User: The target is a thyroglobulin type-1 domain-containing protein from Caerostris: MKVWRIWGCCWLPIKNMLSSYVWYFIEILCDNNSKKKMWATTIILAAAFVGVFSTRNILDETTCQTHQRNTGGANAPLHWDIRCDTDGKYLPKQCTVETPHWCACYNKEERVTQPSRSTKECGCFLARHEATNRQASQCDVPVCERSGEYRKKQCCERTRQCRCVHPITGETVQQATANMNLQCA

The starting minibinder is: QLFPDPGSPETLQQVIDLLKQILQRKLQSGNPPSRDEEDMYEFVIYILERGLRQPAPARRRRSLEYALQQANLAKKGGDEARRVLREALGR

The two are predicted to dock like this:
Amino acid sequence: MKVWRIWGCCWLPIKNMLSSYVWYFIEILCDNNSKKKMWATTIILAAAFVGVFSTRNILDETTCQTHQRNTGGANAPLHWDIRCDTDGKYLPKQCTVETPHWCACYNKEERVTQPSRSTKECGCFLARHEATNRQASQCDVPVCERSGEYRKKQCCERTRQCRCVHPITGETVQQATANMNLQCA
Amino acid sequence: QLFPDPGSPETLQQVIDLLKQILQRKLQSGNPPSRDEEDMYEFVIYILERGLRQPAPARRRRSLEYALQQANLAKKGGDEARRVLREALGR
């Protein structure tokens, strides 16, 4: 710490290992003016804070945010319009820029369906993926349409009961009955 | 059996390896593709065909052509794929 005792400031033997910002602020701190010292301390703290946050944001990008930044180049066969939520997680449906759209369904972390021109919804595909991953019984795994909508008639083979569900939300709109030939509107 | 996005050389090799595994199983079983499998092959074939329409070094072009051949065979039932392979080898 001999550096701080020398009038006119000292050269740090390791300044080549420091960024130009740190070197600039070290020069300011060597000035004996109290206003400059307080300003330089504030700038050093602000610069360290900005540097930490800027570096952290780049290094702490979520998988979705990295994917969004890296989608497409001139030679990419398709260009994905990747959308992330405010937490940096994937939105459920991700589609190509090109029309007709190819769409794939994502849970918050990863793609769970193949891209398809038939995919319009992801609710059922995501619910099916989650139920399958927890090894749910057949009665708790939803049956999906090709579009990703719920099949309106959902049946449990074990109980021999069927219910009607909303095609978008999967919510029960007609309670389970022991009629395997149930007709759903 | 999710395919990665085939936009990079590393991704293309993963697609090729997966297609070879699928084709091997289809040659054993003979089963035709389900409708969901057809959508999957449609996507992969579409991407490979777009890649071939772009200028590329000869090595990359050969890899794309090989992948496209494997995708078309994997799309077939095992009986049809075996027939196509026998015809190719008989020449």

Where do they meet?

Model: On the target's loops. Binder helix 2 covers a hydrophobic patch of P77, L78, W80, W102 and P115, bordered by the more polar Q114, S116, R117 and R146. The binder's N-terminal loop lies along target R111 to Q114. All structures here, and all verdicts on binding, are computed rather than measured.

User: Binder F3 makes backbone hydrogen bonds to target R111 and Q114, and F43 packs against L78, W80, W102 and P115. How does binding shift, if at all, with F3D/F43A?

Model: It is predicted to shift downward, and no reliable pose emerges. Alanine probably leaves the hydrophobic patch unfilled, though F3D may contribute. The starting design remains the parent sequence.

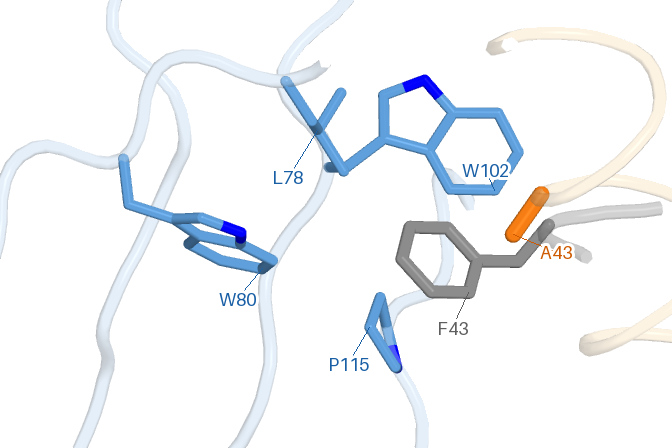
F43A beside target L78, W80, W102 and P115, with the old side chain gray, the new one orange and target residues blue. Dashes in these pictures mark polar contacts in a single prediction; the text follows the consensus of the predictions, so the two can differ.

User: Binder M40 rests against target Q114, and F43 on that patch. Would M40S/F43Y be considered affinity-maturing?

Model: Yes, predicted affinity rises greatly, and this becomes the parent sequence. S40 still meets Q114, while Y43 keeps the packing and adds a hydrogen bond to target W80. The pose shifts, loosening the N-terminal loop and bringing helix 3 against target N75 and P77. That broader footing may explain the gain, which neither substitution can claim alone.

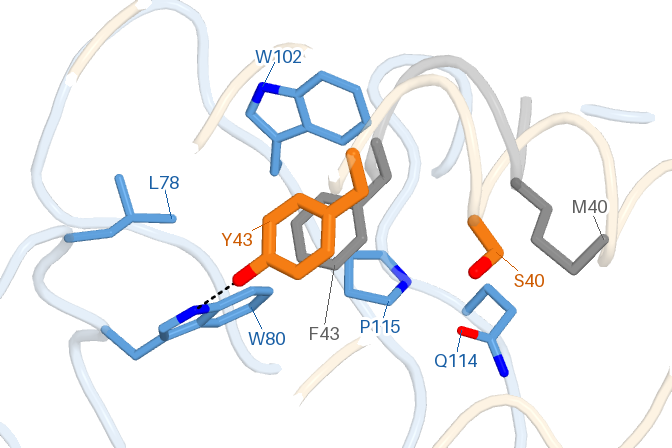
F43Y/M40S with target L78, W80, W102, Q114 and P115.

User: Binder Y43 bonds to target W80. R50 bonds to the P77 backbone, packs on L78 and forms a salt bridge with E98. Is Y43F/R50F harmful or helpful?

Model: Very harmful, the predictions suggest. In a different pose, F43 keeps its packing and F50 lies against target A76 and P77. Neither ring can make the former polar links, a plausible cause.

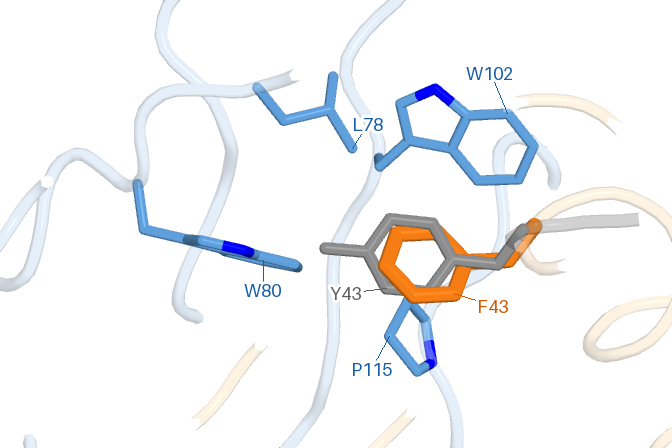
Y43F with target L78, W80, W102 and P115.

User: Binder R35 lies against target R146. In helix 3, R59 and R62 hydrogen-bond to N75, and R62 and Y66 pack on P77. How does binding shift with R35E/R59T/R62N/Y66I?

Model: Sharply downward, by prediction. E35 still meets R146, but the pose shifts and all three new helix 3 residues lose steady contact. Losing that support probably outweighs any relief of charge repulsion.

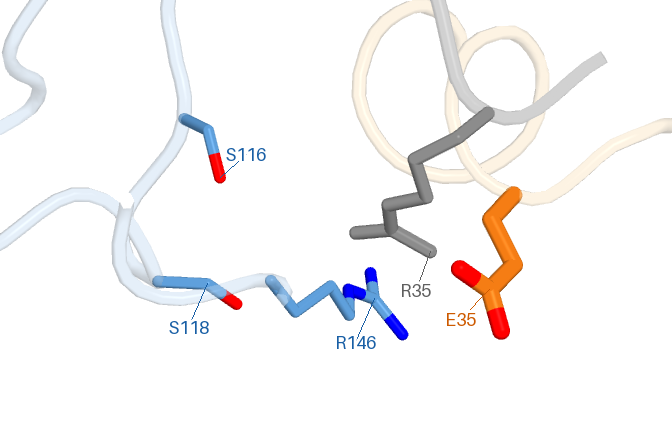
R35E with target S116, S118 and R146.

User: Binder Y46 packs against target L78, P100 and W102, and Y66 against P77. Does Y46H/Y66Q mature affinity?

Model: No, modelled affinity erodes badly. Q66 still touches P77, but H46 misses P100, and binder R50 loses its salt bridge. Smaller, more polar side chains probably cover this hydrophobic surface poorly.

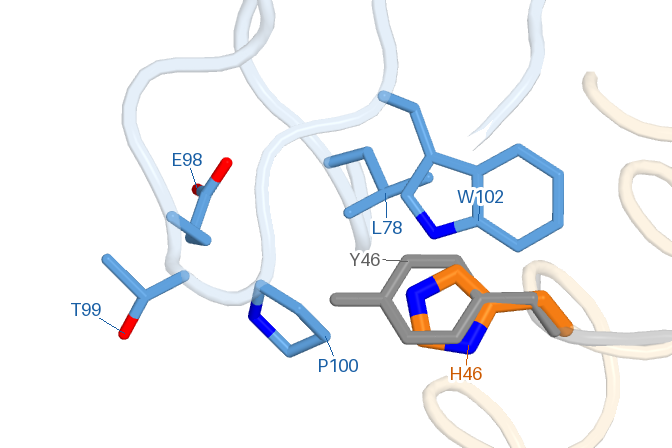
Y46H with target L78, E98, T99, P100 and W102.

User: Binder R35 sits near target R146's like charge, and Y43 bonds to W80. Is R35F/Y43F harmful or helpful?

Model: Apparently very harmful in the model, which finds no dependable pose. A hydrophobic ring may suit R146's surroundings poorly, but the two substitutions cannot be separated.

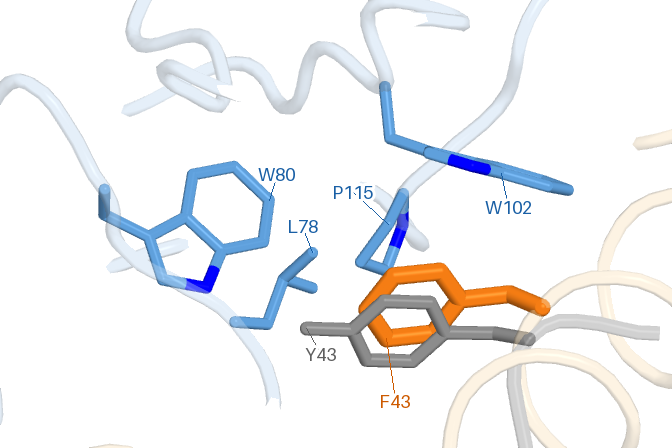
Y43F beside target L78, W80, W102 and P115.

User: Binder Y66 rests on target P77, and Q70 hydrogen-bonds to R111. Which way does Y66W/Q70K move binding?

Model: The predicted shift is downward. W66 keeps P77, but K70 has no steady partner. Its positive charge is probably unwelcome beside R111.

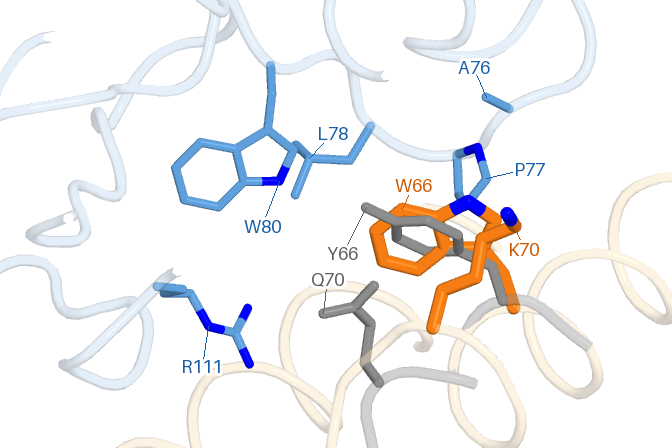
Y66W/Q70K with target A76, P77, L78, W80 and R111.

User: Binder D36 packs against target Q114, which the binder's loop residue A74 only grazes. Would D36V/A74L count as affinity-maturing?

Model: No, computed affinity falls steeply, with no trustworthy pose. Hydrophobic bulk may be unwelcome around polar Q114, and valine may also weaken helix 2.

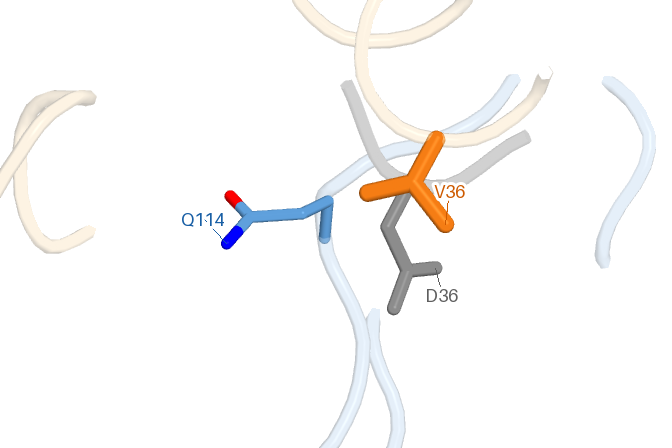
D36V with target Q114.

User: Binder R35 meets target R146, Y43 the hydrophobic patch and Y66 P77, while L73 brushes R111 and Q114. Is R35D/Y43F/Y66F/L73W harmful or helpful?

Model: Neither, according to the prediction, so the parent sequence stays. D35 and F43 keep their packing, F66 adds target L78, and W73 spreads along R111 to Q114. The extra packing may offset the lost hydrogen bond to W80 and salt bridge to E98.

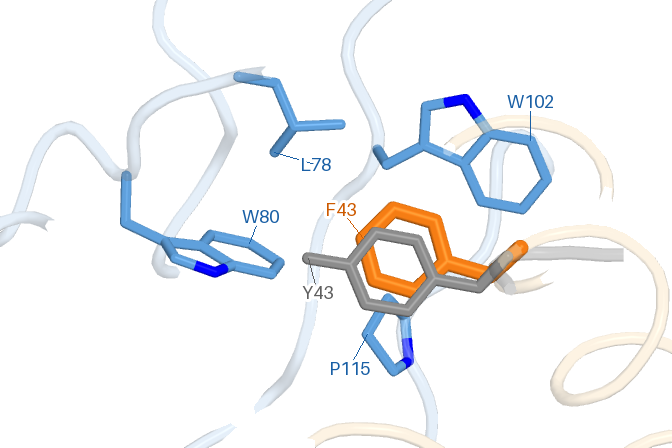
Y43F with target L78, W80, W102 and P115.

User: With binder R35 against target R146 and Y43 against both tryptophans, how does binding shift with R35S/Y43I?

Model: It is expected to drop heavily, and the pose is unresolved. Branched isoleucine probably cannot replace a flat ring here, though R35S may share the blame.

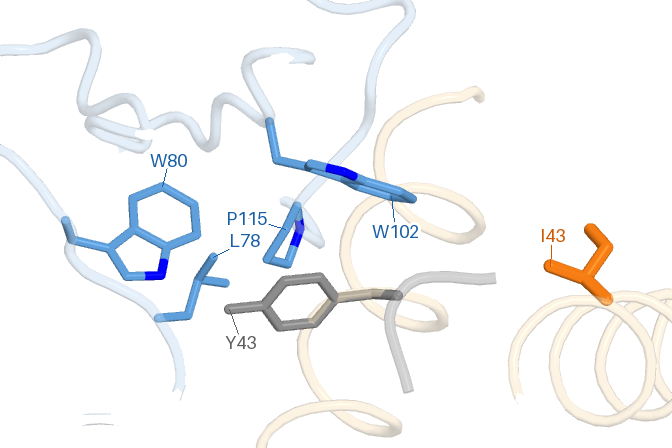
Y43I, laid onto the earlier design's pose, with target L78, W80, W102 and P115.

User: Binder R35, D39 and S40 touch target R146, S116 and Q114 respectively, and Y43 bonds to W80. Does R35Y/D39N/S40M/Y43F mature affinity?

Model: No, predicted affinity erodes severely. Without a credible pose, there are no contacts to show which substitution is responsible.

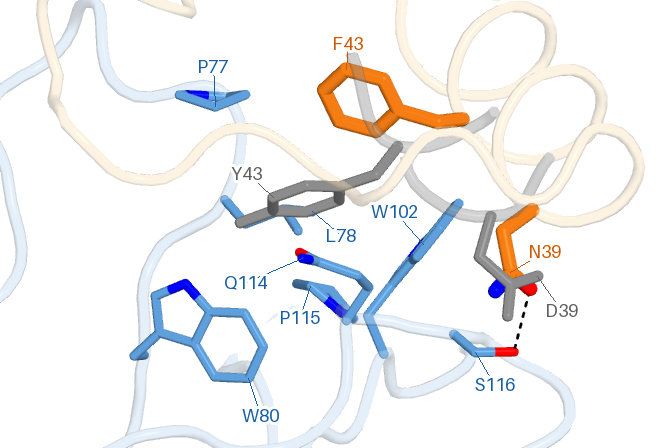
Y43F/D39N with target P77, L78, W80, W102, Q114, P115 and S116.

User: Binder R59 hydrogen-bonds to target N75, and L73 skims R111 and Q114. Is R59W/L73V harmful or helpful?

Model: It is modelled as very harmful. Neither new residue holds steady contact, the pose shifts, and binder Y66 leaves target P77. R59's long polar side chain may help hold helix 3 in place.

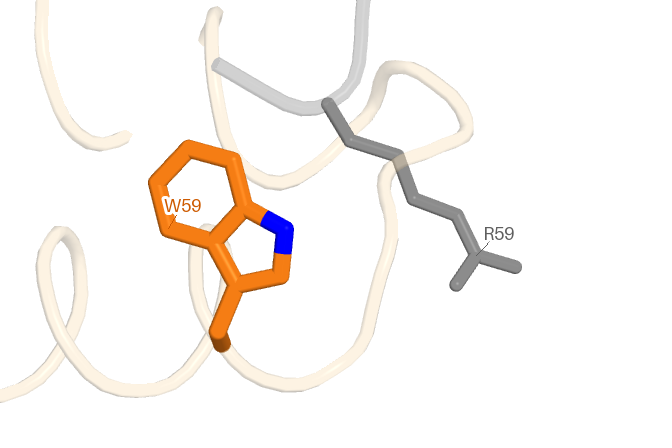
R59W, with the old binder laid onto the new pose and no target residue close enough to draw.

User: Binder R35 lies against target R146, while Q69 has no steady partner. How does binding respond to R35D/Q69D?

Model: The computed shift is far downward. Neither aspartate engages the target, and the shifted pose loses the links to target E98 and N75. The contacts leave the cause unclear, since D35 also appears in a candidate that holds level.

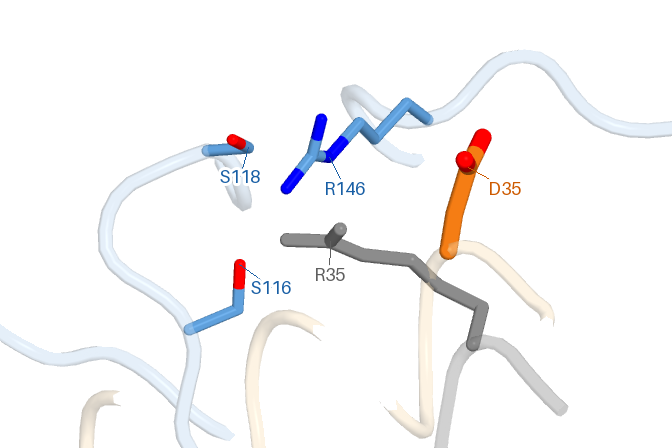
R35D with target S116, S118 and R146.

User: Binder S40 packs against target Q114, and binder A74 lightly touches it. Is S40V/A74G affinity-maturing?

Model: No, predicted affinity stays about flat, and the parent sequence is kept. V40 still meets Q114 and G74 remains peripheral, suggesting both positions have some latitude.

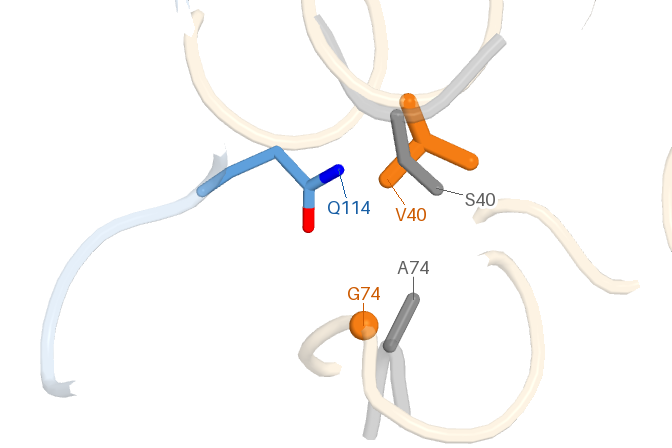
S40V/A74G with target Q114.

User: Binder D36 rests against target Q114, and Q70 hydrogen-bonds to R111. Is D36E/Q70E harmful or helpful?

Model: Helpful, by prediction, and this becomes the parent sequence. E36 keeps Q114, E70 forms a salt bridge with R111, and binder Y46 gains a bond to the target's T99 backbone. Charge pairing is a likely reason, consistent with the lysine result at 70, though E36 may contribute.

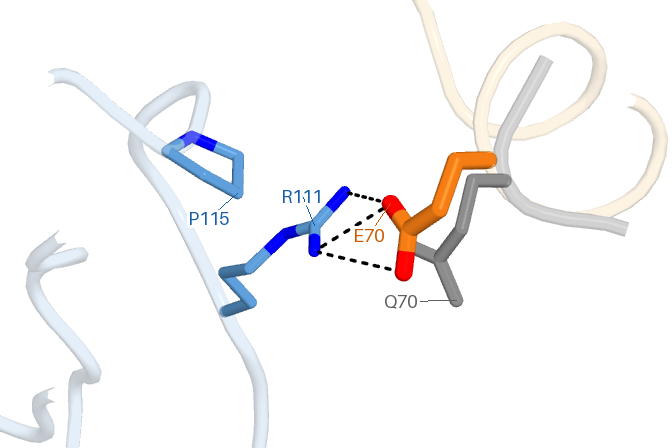
Q70E with target R111 and P115.

User: Binder D39 now bonds to target S116 and pairs with R146, S40 meets Q114, and Y43 bonds to W80. Binder G78, in helix 4, has no steady contact. How does binding shift with D39N/S40M/Y43F/G78A?

Model: It is predicted to shift upward, giving a new parent sequence. N39 only grazes target Q114 to S116, M40 and F43 keep their packing, and A78 stays clear. Binder E36 gains target T113 and a bond to Q114's backbone, and Y66 gains L78. Those contacts, or alanine steadying helix 4, may outweigh the lost polar links. Three of these substitutions fare badly alongside R35Y in the earlier parent sequence, so context seems to matter.

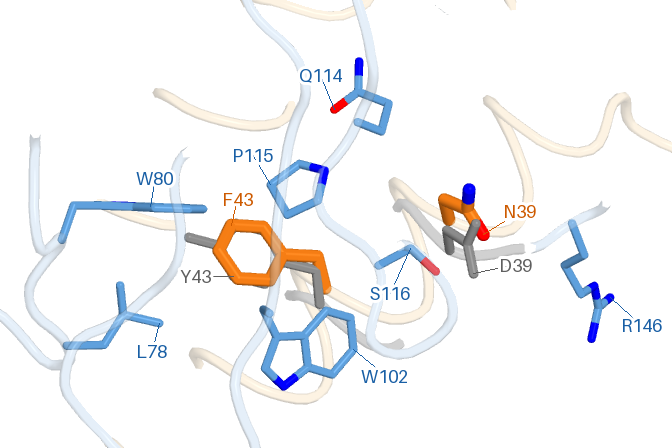
Y43F/D39N with target L78, W80, W102, Q114, P115, S116 and R146.

User: Binder E36 holds target T113 and Q114, Y46 packs on L78 and W102, R50 bonds to P77's backbone, and L73 brushes R111 and Q114. Would E36R/Y46W/R50K/L73G mature affinity?

Model: No, modelled affinity erodes. R36 leaves Q114 and nears the like charge of target R128. W46 adds E98, but K50 loses the backbone bond and G73 has no steady contact. Repulsion and lost hydrogen bonds probably combine.

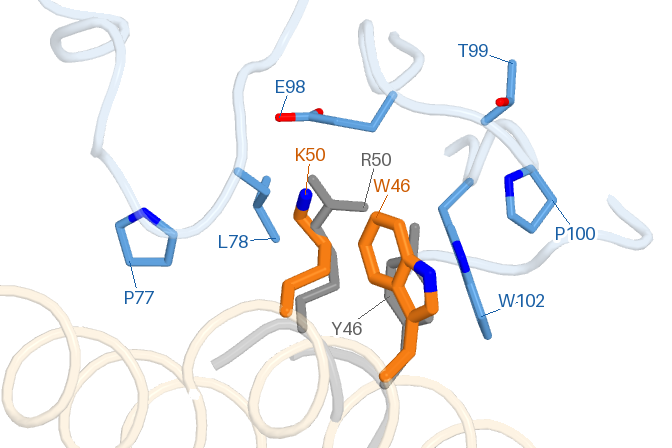
Y46W/R50K with target P77, L78, E98, T99, P100 and W102.

User: Which design comes out best?

Model: The D39N/S40M/Y43F/G78A candidate, which is predicted to bind far better than the start, with a confidently modelled interface: QLFPDPGSPETLQQVIDLLKQILQRKLQSGNPPSREEENMYEFVIYILERGLRQPAPARRRRSLEYALQEANLAKKGADEARRVLREALGR

Positions 40 and 43 are back to their starting residues, so the net substitutions are D36E/D39N/Q70E/G78A.

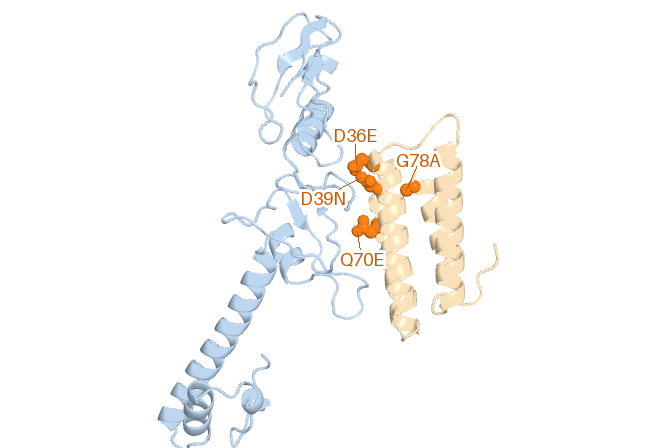
The final complex, with the target pale blue, the binder pale orange and side chains that differ from the start as orange spheres.

User: What does this target want from a binder?

Model: The predictions favor aromatic cover for its hydrophobic loops. That means phenylalanine or tyrosine at binder 43 against target L78, W80, W102 and P115, tyrosine at 46 against L78 and W102, and a ring at 66 against P77. Around these they favor polar anchors: arginine at 50 for the P77 backbone, arginines at 59 and 62 beside N75, and glutamates at 36 and 70 for Q114 and R111. Position 40 accepts several side chains.

They disfavor non-aromatic residues at 43, positive charge at 36 or 70, and stripping helix 3 of its contacts. No candidate replacing binder R35 improves, despite its closeness to target R146. Every candidate combines substitutions, so these single-position preferences remain inferences.